The target is chorismate mutase from Lapidilactobacillus.

Target sequence: MLEQERAEIDQIDQQLMPLLAQRLQVGQRIAAVKHQHQLPLVDRRREAQVYEQIGQRVPAEQAEYVRTLYADILLVSKQYQARLIKAWQDEADGQSAPDADQSKLK

Starting binder, a 94-residue minibinder: SRRARRRIERAAEEFDEAVDEAAEPGSEVADEVAREFLDAILEFSVYAKSEEEGERLARAMRKIIRRARREGVLTARGARRIERLIERMLDDLR

In silico complex, binder last:
């Protein structure tokens, strides 16, 4: 019962999981550009374009569910980018003003 | 600083909790507001390097709080709790 349907889902997930990882890898390169040029982390116009493309690419009855999924995809990507940028800022601060405070143990 | 970063991360958690307390599960408005606040917190965590930048970014967060109050997804008590956290975040920039 459901073996064929679950196998089809597994095949979809085998493609989807690496694509999500690739998307995060592109996000890392985007974060580097944002850090280098001091660009804003959040780009609402770009996000609106992504949501618009969902309506063009998926059936209307699934579009709202896919938008909900993309809200998390975009959030996780921004969190990942923020973590990277903060780490690079810490490297620059450590070189310019080393943290010698003994109460800050890391 | 590490204390300032923990405070910023806690503010995001506190906002999410405050909205969950006030809103119905599955509320689209609550989800949208929580996401907007997380966006604002992330911007603050990365770019608030001075009192002036911090105050500008804090105004964006306060605008979201006012919207959450208007939409009924944040109580007055919850809003005051989050505002106190924002003030502490600004104090860390001094």

Every structure and outcome here is a computed prediction, and none has been measured in the lab.

## Trial 1: Positions 42 and 43

We change binder leucine 42 to phenylalanine and glutamate 43 to lysine, and the design ranks far worse than its parent, the starting binder. Both positions lie in the binder's second helix. Leu42 rests against the target's Leu41, Lys78 and Gln79, while Glu43 hydrogen bonds to the backbone of target Leu41 and Val42. The variant has no reliable placement. Added bulk or reversed charge could each be responsible.

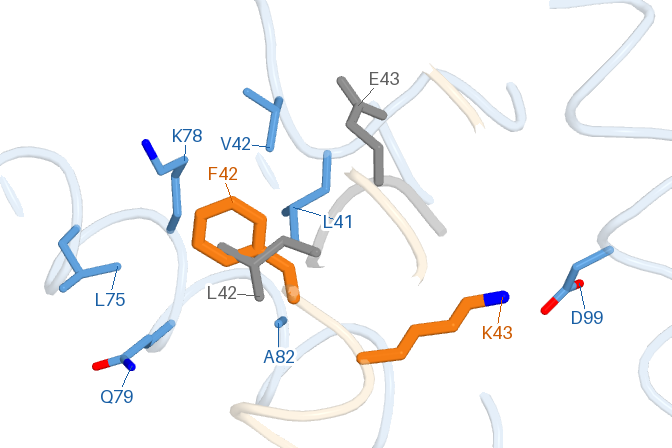
Leucine 42 to phenylalanine and glutamate 43 to lysine near target Leu41, Val42, Lys78 and Gln79, with old side chains gray, new ones orange and target residues blue. These views use one predicted model apiece and draw its polar contacts as dashes; only those that persist from model to model count as bonds in the text.

## Trial 2: Positions 35 and 36

Arginine 35 to lysine with glutamate 36 to aspartate leaves computed binding about level, so the parent stays. Binder Arg35 sits near the like charge of target Arg44, whereas the lysine pairs with target Asp72. Shortening residue 36 removes a faint contact with Arg44. The new salt bridge brings no net gain.

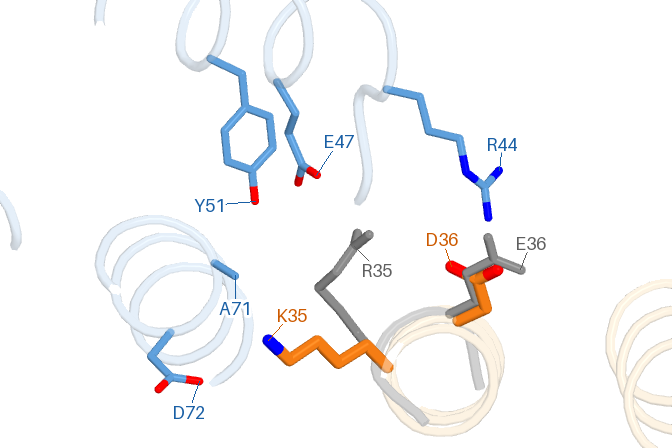
Arginine 35 to lysine and glutamate 36 to aspartate, with target Arg44 and Asp72.

## Trial 3: Position 43

With glutamate 43 to threonine alone, the design ranks about the same, and we keep the parent. Threonine only grazes target Leu41 and Val42, the backbone hydrogen bonds disappear, and binder Tyr47 stops packing against target Leu39. Apparently the glutamate's bonds are dispensable here.

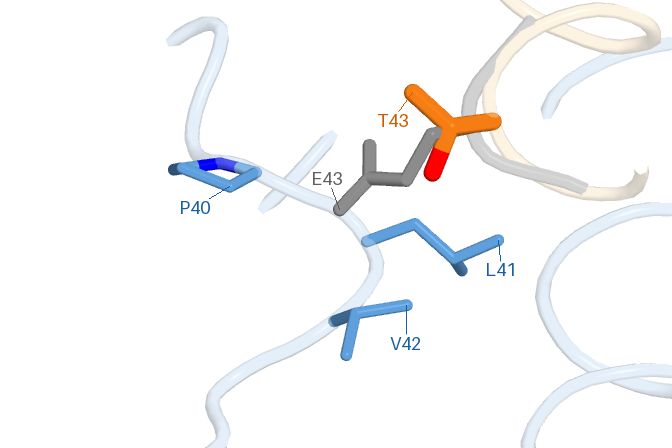
Glutamate 43 to threonine beside target Pro40, Leu41 and Val42.

## Trial 4: Positions 2, 5 and 39

Next come arginine 2 to lysine, arginine 5 to leucine and aspartate 39 to asparagine. Computed binding goes down. Binder Arg2 has no lasting contact, but Arg5, also in the first helix, forms a salt bridge with target Asp90, and binder Asp39 forms one with target Lys78. Neutralizing both may explain why no dependable pose emerges.

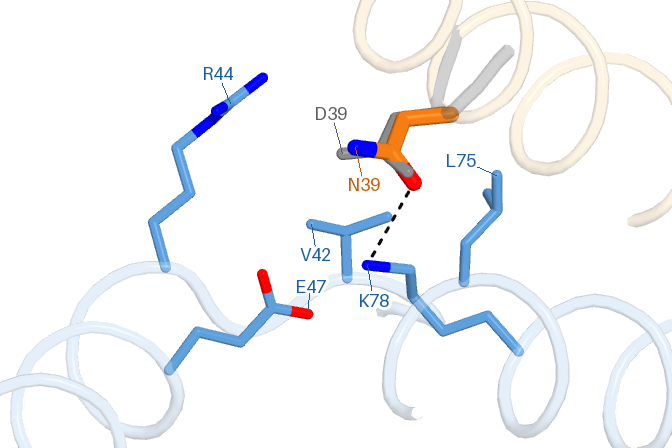
Aspartate 39 to asparagine among target Val42, Arg44, Glu47 and Lys78.

## Trial 5: Positions 36, 43 and 45

Together, glutamate 36 to methionine, glutamate 43 to lysine and serine 45 to glutamine are expected to reduce affinity sharply. The binder's placement becomes uncertain. In the parent, Glu36 and Ser45 just brush target Arg44 and Lys86, respectively. Lysine at 43 now appears in two large losses, perhaps because, unlike threonine, it brings positive charge to backbone that glutamate bonds with. Neither trial isolates it.

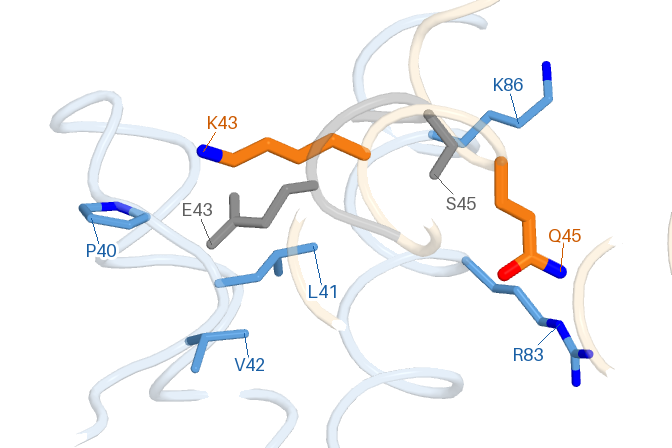
Glutamate 43 to lysine and serine 45 to glutamine, with target Leu41, Val42 and Lys86.

## Trial 6: Position 42

Leucine 42 to tryptophan, by itself, ranks worse. No trustworthy complex is predicted. Leucine fits against target Leu41 and the hydrocarbon stems of Lys78 and Gln79, and a broad, rigid ring probably cannot use that space. The phenylalanine result is consistent with this.

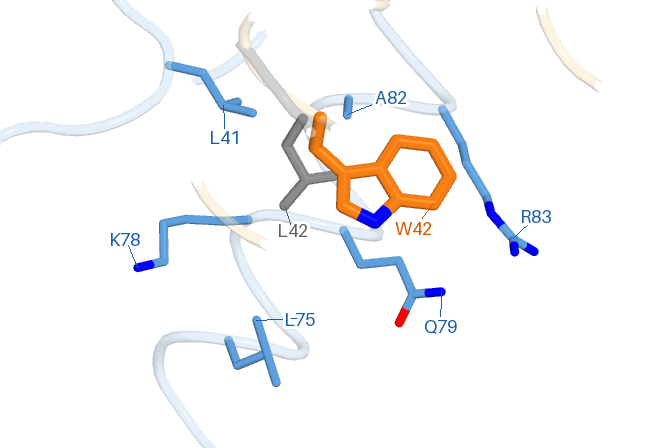
Leucine 42 to tryptophan near target Leu41, Lys78 and Gln79.

## Trial 7: Positions 47, 56 and 88

We try tyrosine 47 to methionine, arginine 56 to glutamate and arginine 88 to glycine, and computed binding drops steeply. Only Tyr47 has a steady hold on the target, lying along its Leu39, Pro40 and Leu41 loop and hydrogen bonding to the Leu39 backbone. Methionine cannot donate that bond, though glycine might also weaken the binder's fourth helix. The variant has no clear pose to settle the matter.

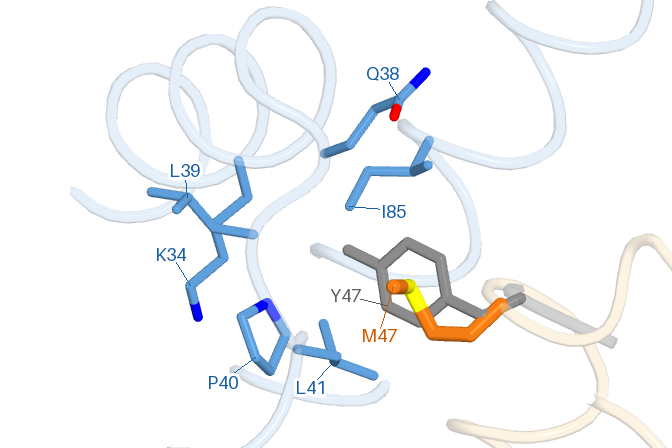
Tyrosine 47 to methionine, laid onto the parent's pose, beside target Leu39, Pro40 and Leu41.

## Trial 8: Positions 45 and 46

The pairing of serine 45 to glutamine and valine 46 to histidine ranks far worse. Binder Val46 nestles against target Ala82 and Ile85, and its backbone bonds to target Gln89. A larger, polar ring may suit that hydrophobic patch poorly, but the pose is unresolved and the glutamine could share the blame.

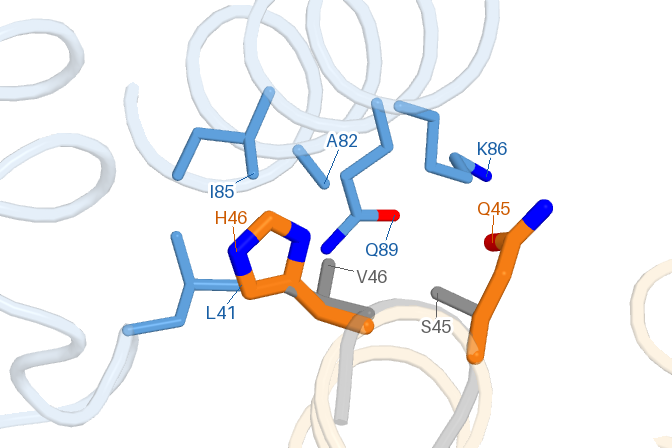
Valine 46 to histidine and serine 45 to glutamine, laid onto the parent's pose, with target Ala82, Ile85, Lys86 and Gln89.

## Trial 9: Positions 2 and 46

Arginine 2 to phenylalanine plus valine 46 to glycine is expected to reduce affinity greatly. Again the binder finds no definite position. Since Arg2 has no regular target partner, suspicion falls on glycine, which removes the packing against target Ala82 and Ile85 and tends to loosen helices.

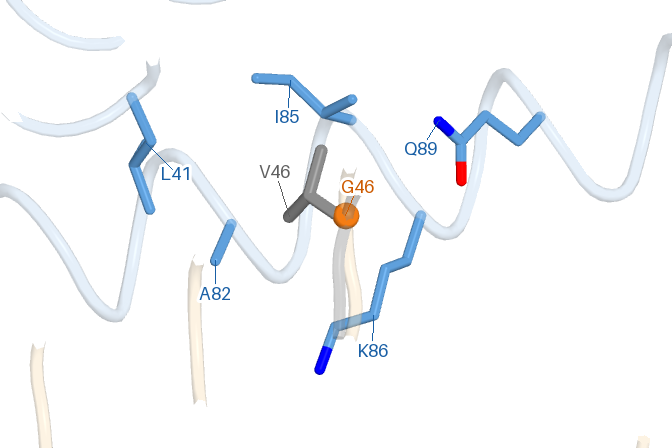
Valine 46 to glycine, laid onto the parent's pose, opposite target Ala82 and Ile85.

## Trial 10: Positions 42 and 47

When we combine leucine 42 to valine with tyrosine 47 to methionine, computed binding falls a long way. No convincing pose remains. Valine may be too short to reach target Lys78 and Gln79, and methionine again gives up the bond to target Leu39. We cannot separate the two effects.

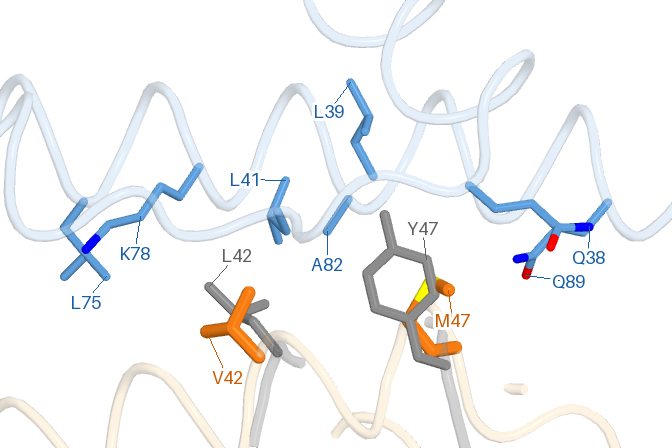
Leucine 42 to valine and tyrosine 47 to methionine, with target Leu39, Leu41 and Lys78.

## Trial 11: Position 47

Tyrosine 47 to asparagine ranks better, and this design becomes the parent. Asparagine keeps the hydrogen bond to the backbone of target Leu39 while giving up the ring's packing along the loop. Binder Glu43 also stops packing against target Val42. So we improve with less contact, which suggests that the hydrogen bond matters more at 47 than bulk does.

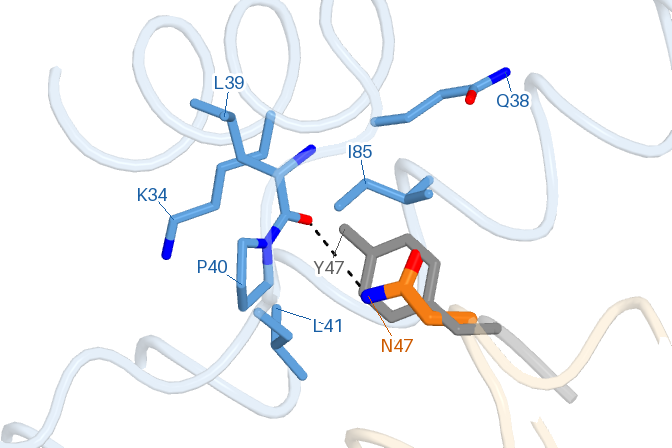
Tyrosine 47 to asparagine beside target Leu39, Pro40 and Leu41.

## Trial 12: Positions 34 and 38

Alanine 34 to arginine and leucine 38 to methionine are together expected to enhance affinity, and both carry forward. Binder residue 34 has no stable target contact before or after, and Met38 leans on target Leu75 as the leucine does. Flexible methionine may fit more comfortably, but the contacts do not explain the gain.

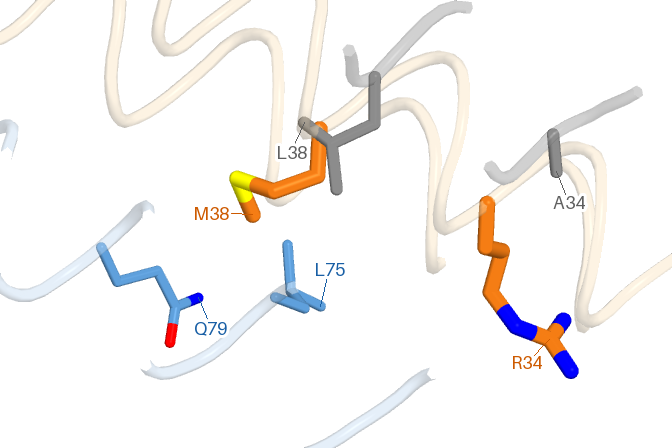
Leucine 38 to methionine and alanine 34 to arginine, with target Leu75 and Gln79.

## Trial 13: Positions 5, 39 and 45

Now we take arginine 5 to tryptophan, aspartate 39 to tryptophan and serine 45 to glutamine. The result ranks far worse, with no credible placement. In this parent, Asp39 bridges to both Arg44 and Lys78 of the target, and Arg5 pairs with target Asp90. Tryptophan can replace none of these salt bridges. As in trial 4, lost charge is a plausible cause, though glutamine 45 is another suspect.

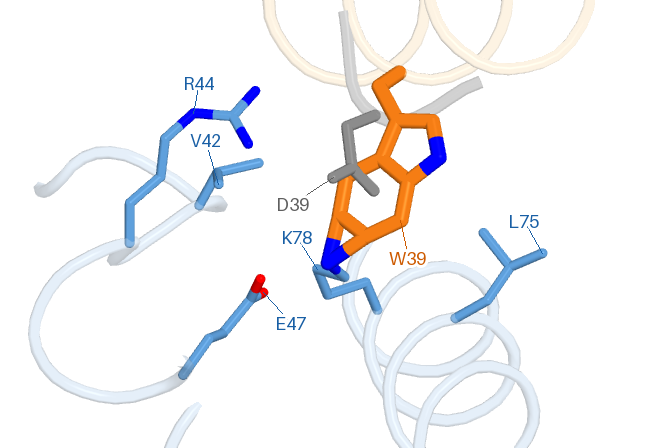
Aspartate 39 to tryptophan among target Val42, Arg44, Glu47 and Lys78.

## Trial 14: Positions 28 and 45

Computed binding goes down heavily with glutamate 28 to phenylalanine and serine 45 to tyrosine. Locally, things look harmless: residue 28 sheds a repulsion with target Glu64 and skims target Thr68, while Tyr45 makes a backbone hydrogen bond with target Lys86. Binder Ala4 also gains contact with Lys86. However, binder Arg5 loses target Asp90, and binder Lys49 loses its hydrogen bond to target Gln89. A bulky residue at 45 may disturb this end of the interface.

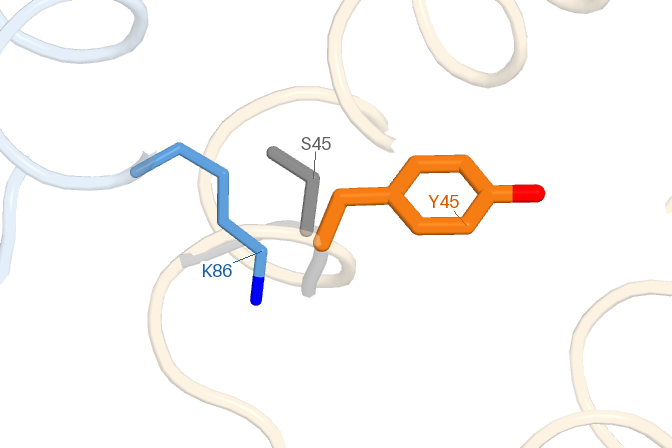
Serine 45 to tyrosine next to target Lys86.

## Trial 15: Positions 9, 40 and 91

With glutamate 9 to arginine, alanine 40 to valine and aspartate 91 to arginine, computed binding goes up, giving us a new parent. None of these binder residues touches the target consistently in either design, and binder Lys49 even loses its bond to target Gln89. The added positive charge might complement an acidic target, but the contacts offer no explanation.

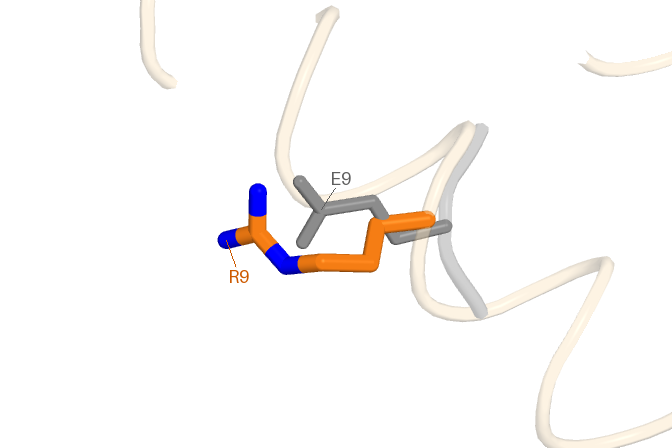
Glutamate 9 to arginine, with no target residue close enough to draw.

## Trial 16: Positions 29 and 56

Valine 29 to threonine with arginine 56 to glutamate ranks better, and we keep both. Neither position engages the target, yet the first helix changes partners. Binder Arg2 gains packing and a salt bridge with target Asp93. Binder Arg5 now packs against target Gln89, giving up its hydrogen bond there and its contacts with target Lys86 and Asp90. The effect seems indirect. It also suggests that glutamate 56 was not the main trouble in trial 7.

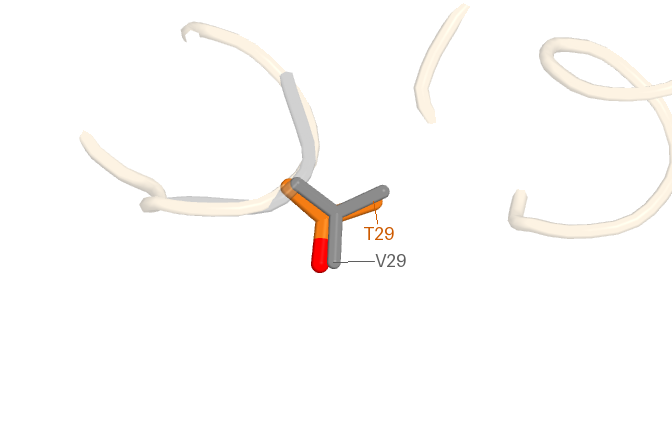
Valine 29 to threonine, with no target residue near enough to show.

## Trial 17: Positions 2 and 47

Changing arginine 2 to methionine and asparagine 47 to alanine is expected to reduce affinity severely. The pose becomes unreliable. Methionine cannot form the salt bridge with target Asp93, and alanine's side chain cannot bond to target Leu39. Either loss could matter.

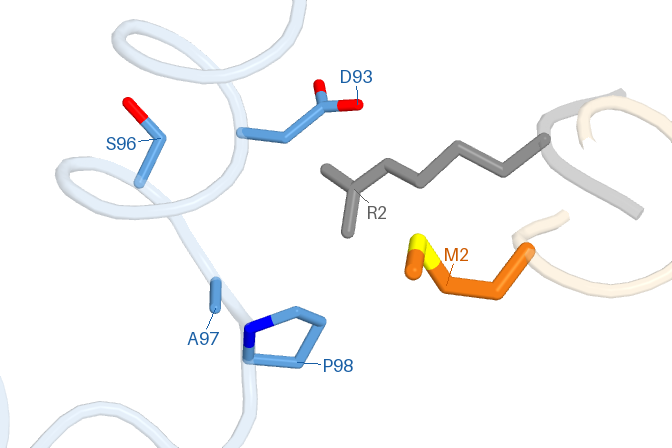
Arginine 2 to methionine, laid onto the parent's pose, near target Asp93, Ser96, Ala97 and Pro98.

## Trial 18: Position 47

Asparagine 47 to serine, alone, ranks far worse. Serine is polar but apparently too short, and it holds no contact with the target. The binder shifts, Arg2 lets go of target Asp93, and Arg5 no longer packs against target Gln89. Among the residues tried at 47, only tyrosine and asparagine are seen to bond to the target's Leu39 backbone.

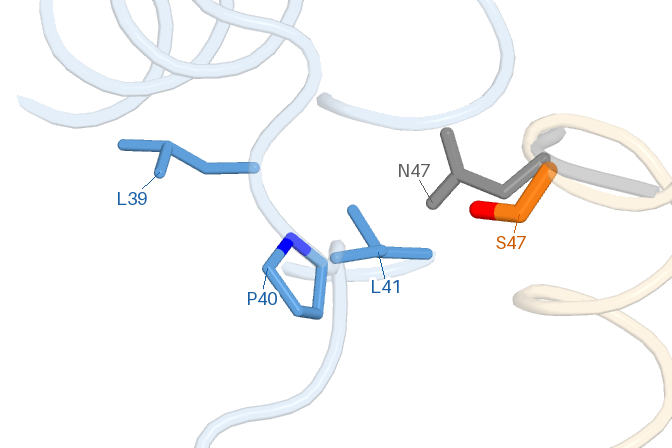
Asparagine 47 to serine beside target Leu39, Pro40 and Leu41.

## What the target asks of a binder

The best design comes from trial 16 and ranks far better than the start, with a confidently predicted interface. It carries the edits of trials 11, 12, 15 and 16.

Final sequence: SRRARRRIRRAAEEFDEAVDEAAEPGSETADEVRREFMDVILEFSVNAKSEEEGEELARAMRKIIRRARREGVLTARGARRIERLIERMLRDLR

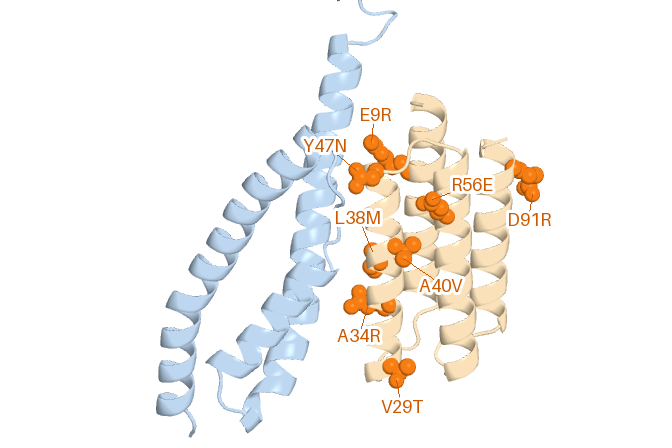
The final complex, with the target pale blue, the binder pale orange and side chains that differ from the start as orange spheres.

The predictions favor a second helix with modestly sized hydrophobic side chains: Met38 against target Leu75, Leu42 against target Lys78 and Gln79, and Val46 against target Ala82, Ile85 and Lys86. Position 47 needs a hydrogen bond donor that reaches the target's Leu39 backbone, and asparagine does best among those tried.

Around this core, they favor complementary charges. Binder Asp39 pairs with target Arg44 and Lys78, and binder Arg35 with target Asp72. In the final model, the first helix sets Arg2 and Arg5 against target Asp93, and Arg9 now reaches target Asp90. Lysine at 35 and threonine at 43 appear tolerated.

The clearest things to avoid are tryptophan at 42 and serine at 47, each tested alone. Combined edits also caution against valine or phenylalanine at 42, lysine at 43, anything larger than serine at 45, glycine or histidine at 46, nonpolar residues at 47, and removing the charges at 5 and 39.